Side-chain changes in an antibody Fv modelled against a Vibrio tritonius toxin

The target was a RelE/ParE family toxin from a type II toxin-antitoxin system of Vibrio tritonius. The site consisted mainly of helices near its C-terminus, with an adjoining strand and loops. All structures and binding effects were computed, not measured, and may be mistaken.

Target sequence: MAKRIYVTPLFNKDFLKSELCNGDLISACREIESGNYDASLGGLLYKQRIARKGQGKSGGYRAIVGARIHDVFVFLFLFAKNEQDNISKAEKEALKKLAAVYLKPKVDYAKLEAMVADGSLIKIE

Starting Fv: VH: EVQLQQSGAELVKPGASVKLSCKASGYNFTDSYMYWVKQRPGQGPEWIGEIYPKSGSKKFNEKFKSKATLTVDKSSSTAYIQLSSLTSEDSAVYYCSSGRLFRGLLIPGRYWGQGTTLTVSS VL: DVVMTQTPKFLLVSAGDRVTITCKASQSVGLNVAWYQQKPGQSPKLLIYYAEIRYTGVPDRFTGSGYGTDFTFTISAVQAEDLAVYFCQQYRSYPYTFGGGTKLEIK

Modelled complex:
Amino acid sequence: MAKRIYVTPLFNKDFLKSELCNGDLISACREIESGNYDASLGGLLYKQRIARKGQGKSGGYRAIVGARIHDVFVFLFLFAKNEQDNISKAEKEALKKLAAVYLKPKVDYAKLEAMVADGSLIKIE
Amino acid sequence: EVQLQQSGAELVKPGASVKLSCKASGYNFTDSYMYWVKQRPGQGPEWIGEIYPKSGSKKFNEKFKSKATLTVDKSSSTAYIQLSSLTSEDSAVYYCSSGRLFRGLLIPGRYWGQGTTLTVSS
Amino acid sequence: DVVMTQTPKFLLVSAGDRVTITCKASQSVGLNVAWYQQKPGQSPKLLIYYAEIRYTGVPDRFTGSGYGTDFTFTISAVQAEDLAVYFCQQYRSYPYTFGGGTKLEIK
Repeated sequence: MAKRIYVTPLFNKDFLKSELCNGDLISACREIESGNYDASLGGLLYKQRIARKGQGKSGGYRAIVGARIHDVFVFLFLFAKNEQDNISKAEKEALKKLAAVYLKPKVDYAKLEAMVADGSLIKIE
Repeated sequence: EVQLQQSGAELVKPGASVKLSCKASGYNFTDSYMYWVKQRPGQGPEWIGEIYPKSGSKKFNEKFKSKATLTVDKSSSTAYIQLSSLTSEDSAVYYCSSGRLFRGLLIPGRYWGQGTTLTVSS
Repeated sequence: DVVMTQTPKFLLVSAGDRVTITCKASQSVGLNVAWYQQKPGQSPKLLIYYAEIRYTGVPDRFTGSGYGTDFTFTISAVQAEDLAVYFCQQYRSYPYTFGGGTKLEIK
């Protein structure tokens, strides 16, 4: 199980409008840890399906997640339900740069918690 | 090739109004914020306000709210700033600048016009 | 309004020197800080956004760091073409505000 899970404010805005709950995000992180993800995009990025617990495939969403596996997960972007999840080269590069802000060169936990305190990130408990 | 082409220099009398233009090309005008910035010599820039062309939504620096009117013409991809009741304090270079929200990132000031010099002189 | 206090106001350096410019925000702006270069007679050019992200085409010698209230911009080895005024900007809270600028001159 991942030790620290964060979401960006933009992810959270879409997440709060969805039928997903925190447990669904936690389950998605466990799947990434086990190597069960839709795609590795490089640059610590993963494309991952998220489905509501207890609902088969009918509640499925897709997300872009930055991660240092077994350590920190940052959910960067949530695709709208039924949206195509194609990512252009420019989009991929921007998301890699965003992931690097949180995760590179190594995770700075105090910085991440300071960002939670000022609303720049949201921690998932 | 992205370009923000601003209208030419203006020399105006105190008390008049002036309308400056910024014509955009080479990017998605309606999905990008348009900012206006005032800069006097030797000073840092001042953010006047923004307009989002798709919705017409605006935000202003309170300092400029009664001075400046922001509009767009989506069909010509042109943004406008009208400055009213001009005084010598309004003499400056005025820039348009474009910013875009890109997958959770706001990229402010991606593109800048060349600036329009406004001189208010009796 | 969030005040961005930028220091120093002026730097005179030799080519190859390391340059450090700081901005302090009067309240937290998270990571929503950009850095611009304005060469003489030109409009500003975006170098860094989100405190740390280099914009496309910006050379590696330009870096940014910080979060909250304290932000740093560094040129690791200054080149002659880097002669310019540099500005920080916060874009977290309306109105967006700029630092006062740092004029960089090369001997």

The prefixes H: and L: mark the antibody's heavy and light chains, each numbered sequentially; residues without a prefix belong to the target.

Changing L:tyrosine 50 to aspartate in the starting design was predicted to diminish binding sharply. This CDR-L2 tyrosine had rested against Leu98 and Val101 and hydrogen-bonded to Tyr102. The variant could not be placed reliably, perhaps because a short, charged side chain suited that hydrophobic patch poorly.

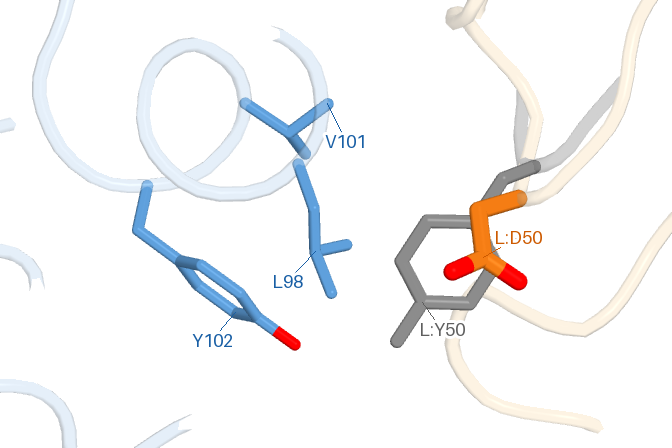
L:tyrosine 50 to aspartate near Leu98, Val101 and Tyr102, with the old side chain gray, the new one orange and target residues blue. Dashes in these pictures mark polar contacts in a single prediction; the discussion ignores those that don't recur across predictions.

Combining L:tyrosine 50 to phenylalanine with L:isoleucine 53 to leucine gave a large predicted loss. The former removed the hydroxyl that met Tyr102, and the latter reshaped a side chain lying against Lys97 and Val101. No dependable binding mode emerged, and the two effects could not be separated.

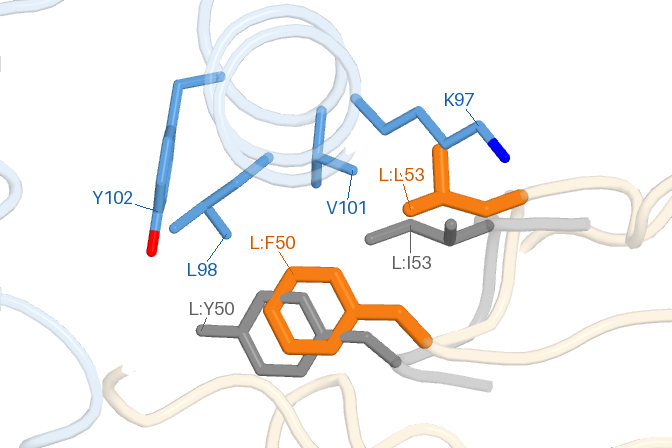
L:tyrosine 50 to phenylalanine and L:isoleucine 53 to leucine, with Lys97, Leu98, Val101 and Tyr102.

With L:leucine 31 to isoleucine and L:tyrosine 50 to leucine, predicted affinity was far lower. L:Leu31 in CDR-L1 had contacted Met115. Both positions stayed hydrophobic, yet the complex was uncertain, suggesting that hydrophobicity alone was insufficient.

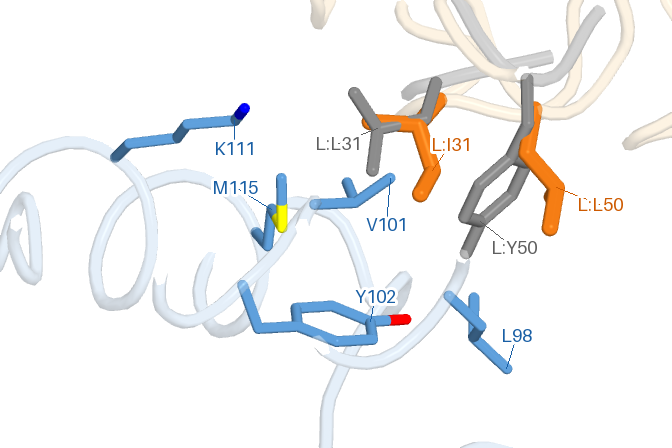
L:leucine 31 to isoleucine and L:tyrosine 50 to leucine, with Leu98, Val101, Tyr102, Lys111 and Met115.

Changing H:leucine 105 to phenylalanine was predicted to boost binding. Both side chains at this CDR-H3 position lay against Leu98, which the larger ring may have covered better. Elsewhere, L:Ser28 gained packing against Asp118, while a backbone hydrogen bond between L:Arg54 and Lys97 disappeared. This design became the current lead.

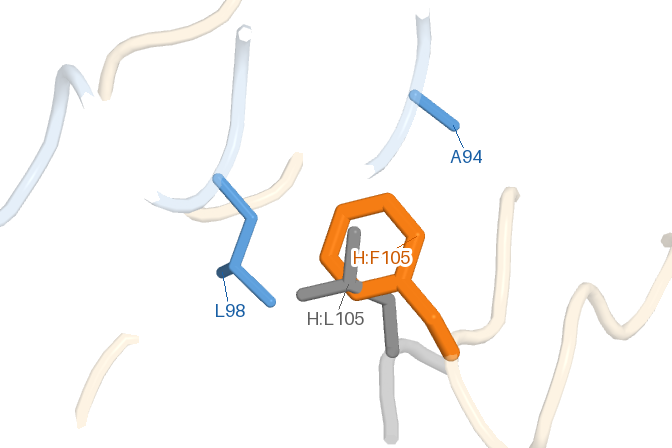
H:leucine 105 to phenylalanine beside Ala94 and Leu98.

Changing L:valine 33 to leucine left predicted binding essentially unchanged. Neither side chain at this CDR-L1 position made a persistent target contact, and the change was not kept.

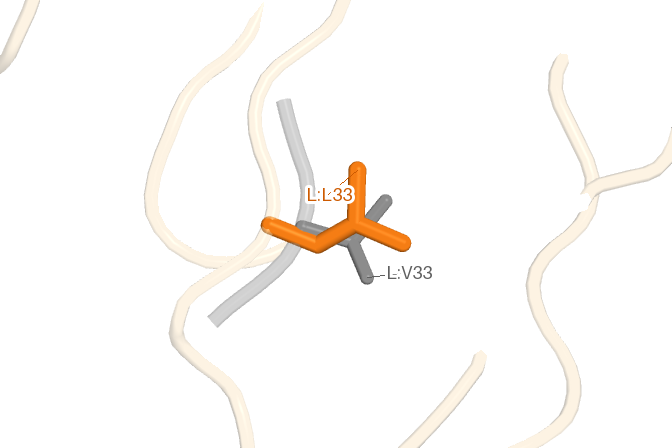
L:valine 33 to leucine, with no target residue near enough to draw.

The design with H:phenylalanine 102 to arginine came out far behind the current lead in the prediction. The CDR-H3 ring had lain against Glu91. Arginine could in principle pair with that glutamate, but no reliable complex resulted, so the position probably depended on nonpolar packing.

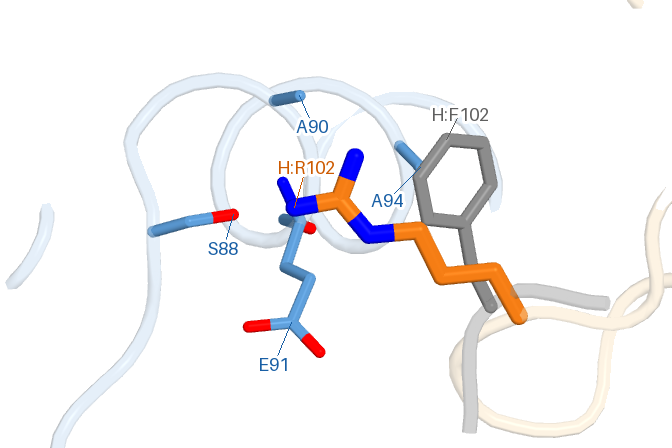
H:phenylalanine 102 to arginine, overlaid on the earlier design's pose, with Ser88, Ala90, Glu91 and Ala94.

Changing L:glycine 30 to lysine lowered predicted affinity. The CDR-L1 glycine had only grazed Ser120, whereas lysine packed against Asp118, formed a salt bridge with it and hydrogen-bonded to its backbone. Framework residue L:Tyr67 also gained a hydrogen bond to Asp118. However, L:Ser28 lost its hold on that aspartate and L:Tyr50 lost its bond to Tyr102, so the new interactions apparently came at the expense of existing ones.

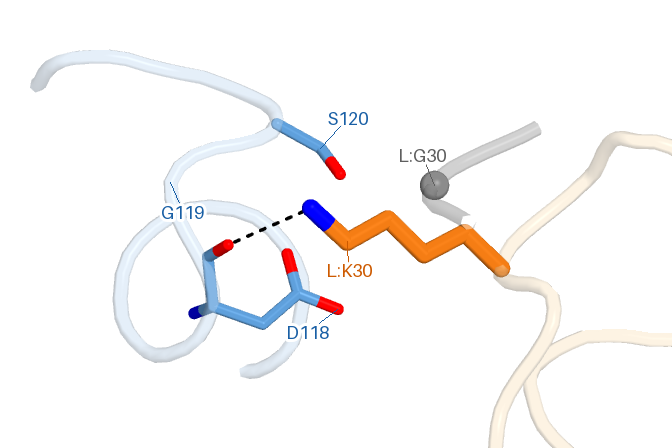
L:glycine 30 to lysine, with Asp118, Gly119 and Ser120.

With H:arginine 103 to tyrosine, the design performed about as well as the current lead in silico. The CDR-H3 arginine had contacted Phe77 and formed salt bridges with Glu83 and Glu91. Tyrosine packed against Ile64, Phe77, Phe79, Ile87, Glu91 and Leu95 and hydrogen-bonded to Glu91 and the Asn86 backbone, while H:Arg100 picked up a salt bridge to Glu91. These gains seemed only to offset the lost charge pairing, and arginine was retained.

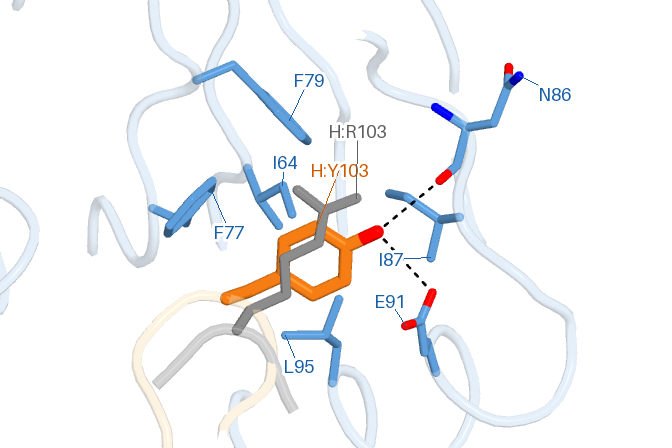
H:arginine 103 to tyrosine among Ile64, Phe77, Phe79, Asn86, Ile87, Glu91 and Leu95.

Pairing H:phenylalanine 105 to valine with L:leucine 31 to isoleucine gave a large predicted gain. H:Val105 contacted Ala94 and Leu95 instead of Leu98, and L:Ile31 added Tyr102 to the contacts that leucine had by then made with Val101 and Met115. H:Arg103 reached Leu95, and L:Arg92 in CDR-L3 traded a hydrogen bond to Ser120 for one to the Gly119 backbone. L:Tyr50 lost its bond to Tyr102, and L:Tyr67 its contact with Ala114.

The two β-branched side chains may have fitted the helical surface more snugly, though neither could be credited alone. The result also suggested that L:Leu50 had caused the earlier predicted loss involving L:Ile31. Both changes were carried into the current lead.

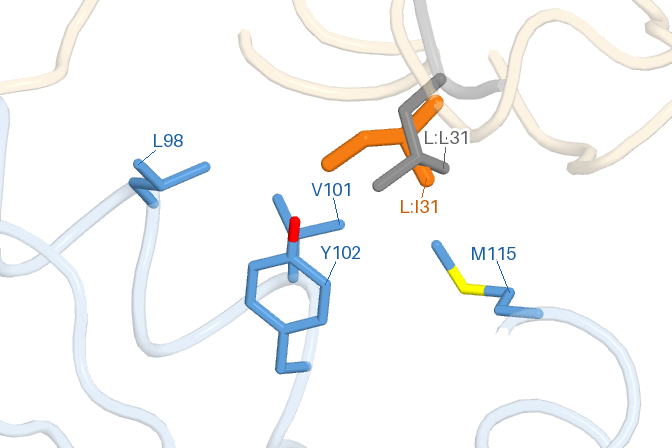
L:leucine 31 to isoleucine, with Leu98, Val101, Tyr102 and Met115.

The design with L:tyrosine 50 to tryptophan greatly underperformed in silico. By now the tyrosine's only steady partner was Leu98, yet the larger ring yielded no trustworthy complex. Together with the other replacements here, this suggested a need for tyrosine's particular size and polarity, beyond the bond to Tyr102.

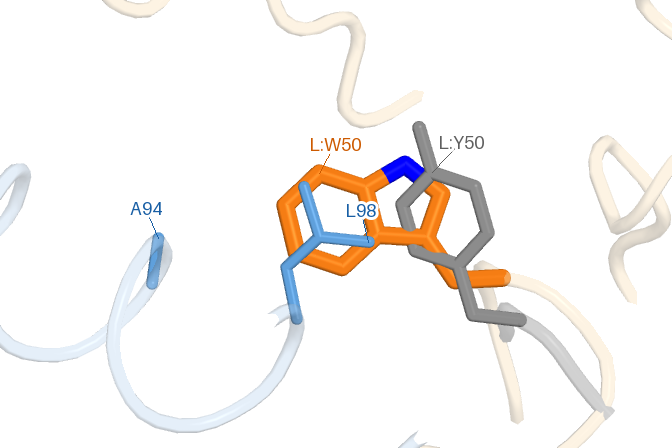
L:tyrosine 50 to tryptophan near Ala94 and Leu98.

Changing H:glycine 104 to asparagine was predicted to diminish binding greatly. The CDR-H3 glycine had skimmed Leu10, Leu76, Phe77 and Leu98. Asparagine packed against Leu10 and Phe77 and hydrogen-bonded to the Leu76 backbone, but H:Arg103 lost its packing with Glu91 and Leu95, and H:Val105 left Ala94. A side chain in this tight space probably displaced the loop.

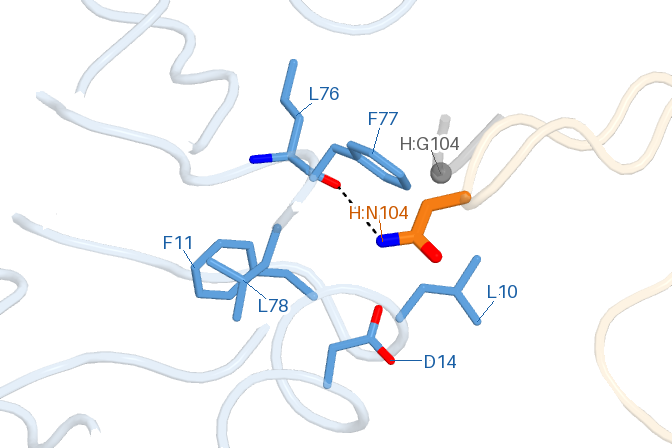
H:glycine 104 to asparagine, with Leu10, Phe11, Asp14, Leu76, Phe77 and Leu78.

Predicted affinity was much lower with H:arginine 100 to serine and L:glycine 30 to proline. The CDR-H3 arginine had no stable target contact, and the glycine merely brushed Met115 and Ser120, so contacts did not explain the result. The complex was uncertain, and either change might have altered a loop's shape.

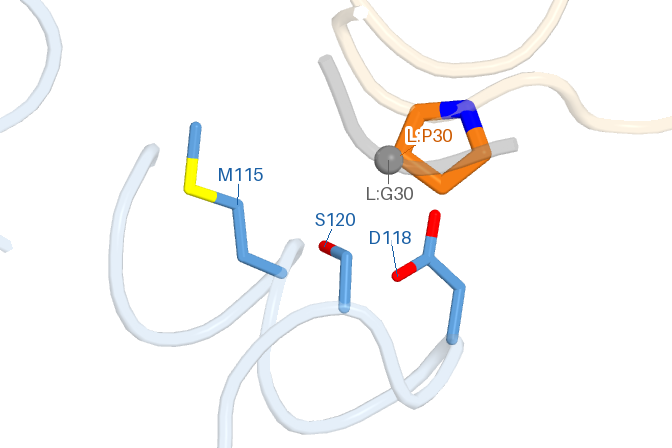
L:glycine 30 to proline near Met115, Asp118 and Ser120.

The combination of H:arginine 103 to phenylalanine and L:arginine 92 to lysine came out far behind in the prediction. Phenylalanine kept the packing with Phe77, Phe79, Glu91 and Leu95 and added Ile87, but gave up the salt bridges to Glu83 and Glu91 and a bond to the Asn86 backbone. L:Lys92 bonded to the backbone of Asp118 instead of Gly119, H:Val105 lost Ala94, and L:Tyr67 regained Ala114. Since tyrosine had been tolerated at H:103, a polar group there may have mattered, although the lysine could also have been responsible.

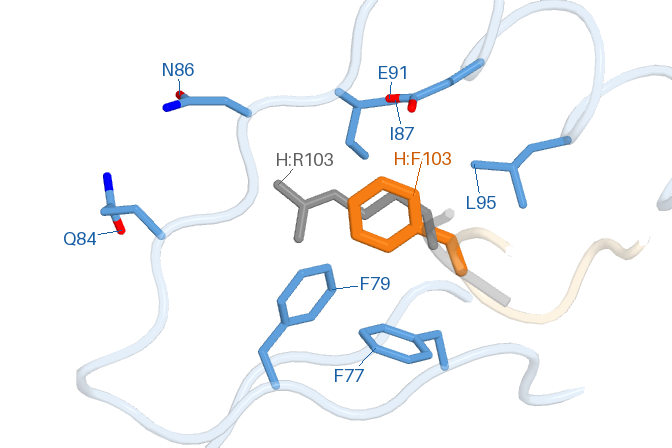
H:arginine 103 to phenylalanine, with Phe77, Phe79, Gln84, Asn86, Ile87, Glu91 and Leu95.

Changing L:serine 28 to histidine along with L:glutamate 52 to aspartate produced a large predicted loss and no reliable binding mode. The CDR-L1 serine had packed against and hydrogen-bonded to Asp118, and the CDR-L2 glutamate had lain against Val101. Histidine may have been too bulky, aspartate too short, or both.

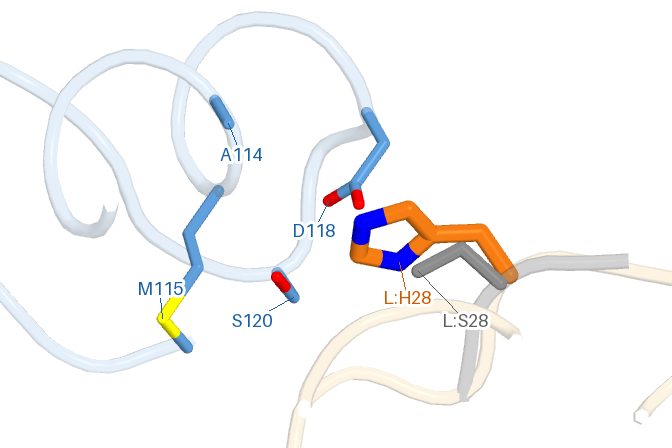
L:serine 28 to histidine, overlaid on the earlier design's pose, with Ala114, Met115, Asp118 and Ser120.

The best design overall differed from the start by H:leucine 105 to valine and L:leucine 31 to isoleucine. Its predicted binding was far stronger than the starting design's, and its interface was modelled with confidence.

Final Fv: VH: EVQLQQSGAELVKPGASVKLSCKASGYNFTDSYMYWVKQRPGQGPEWIGEIYPKSGSKKFNEKFKSKATLTVDKSSSTAYIQLSSLTSEDSAVYYCSSGRLFRGVLIPGRYWGQGTTLTVSS VL: DVVMTQTPKFLLVSAGDRVTITCKASQSVGINVAWYQQKPGQSPKLLIYYAEIRYTGVPDRFTGSGYGTDFTFTISAVQAEDLAVYFCQQYRSYPYTFGGGTKLEIK

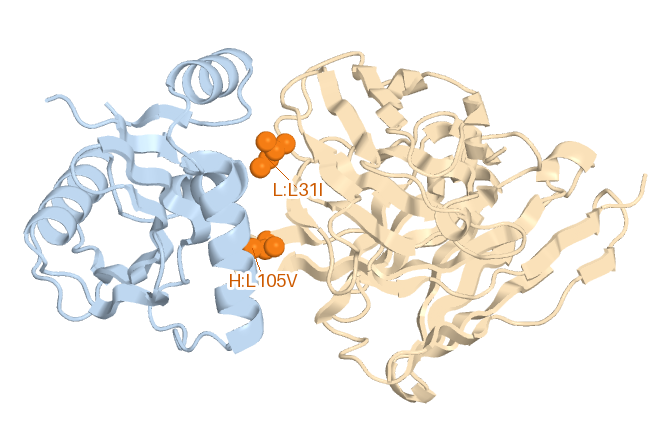
The final complex, with the target pale blue, the binder pale orange and side chains that differ from the start as orange spheres.

Overall, the predictions favored close hydrophobic packing along the target's helices: H:Phe102 against Glu91 and Ala94, L:Tyr50 against Leu98, and the branched pair of H:Val105 against Ala94 and Leu95 and L:Ile31 against Val101, Tyr102 and Met115. H:103 was best served by arginine or tyrosine, which could both pack near Phe77 and make polar contacts with Glu91. Leads retained L:Glu52 and L:Ile53 beside Val101, and L:Ser28 and L:Arg92 as hydrogen-bond partners around Asp118 and Gly119, though these were changed only in pairs. The predictions argued against replacing L:Tyr50, putting arginine at H:102, or filling the glycine positions H:104 and L:30, where new contacts came at the cost of their neighbors'.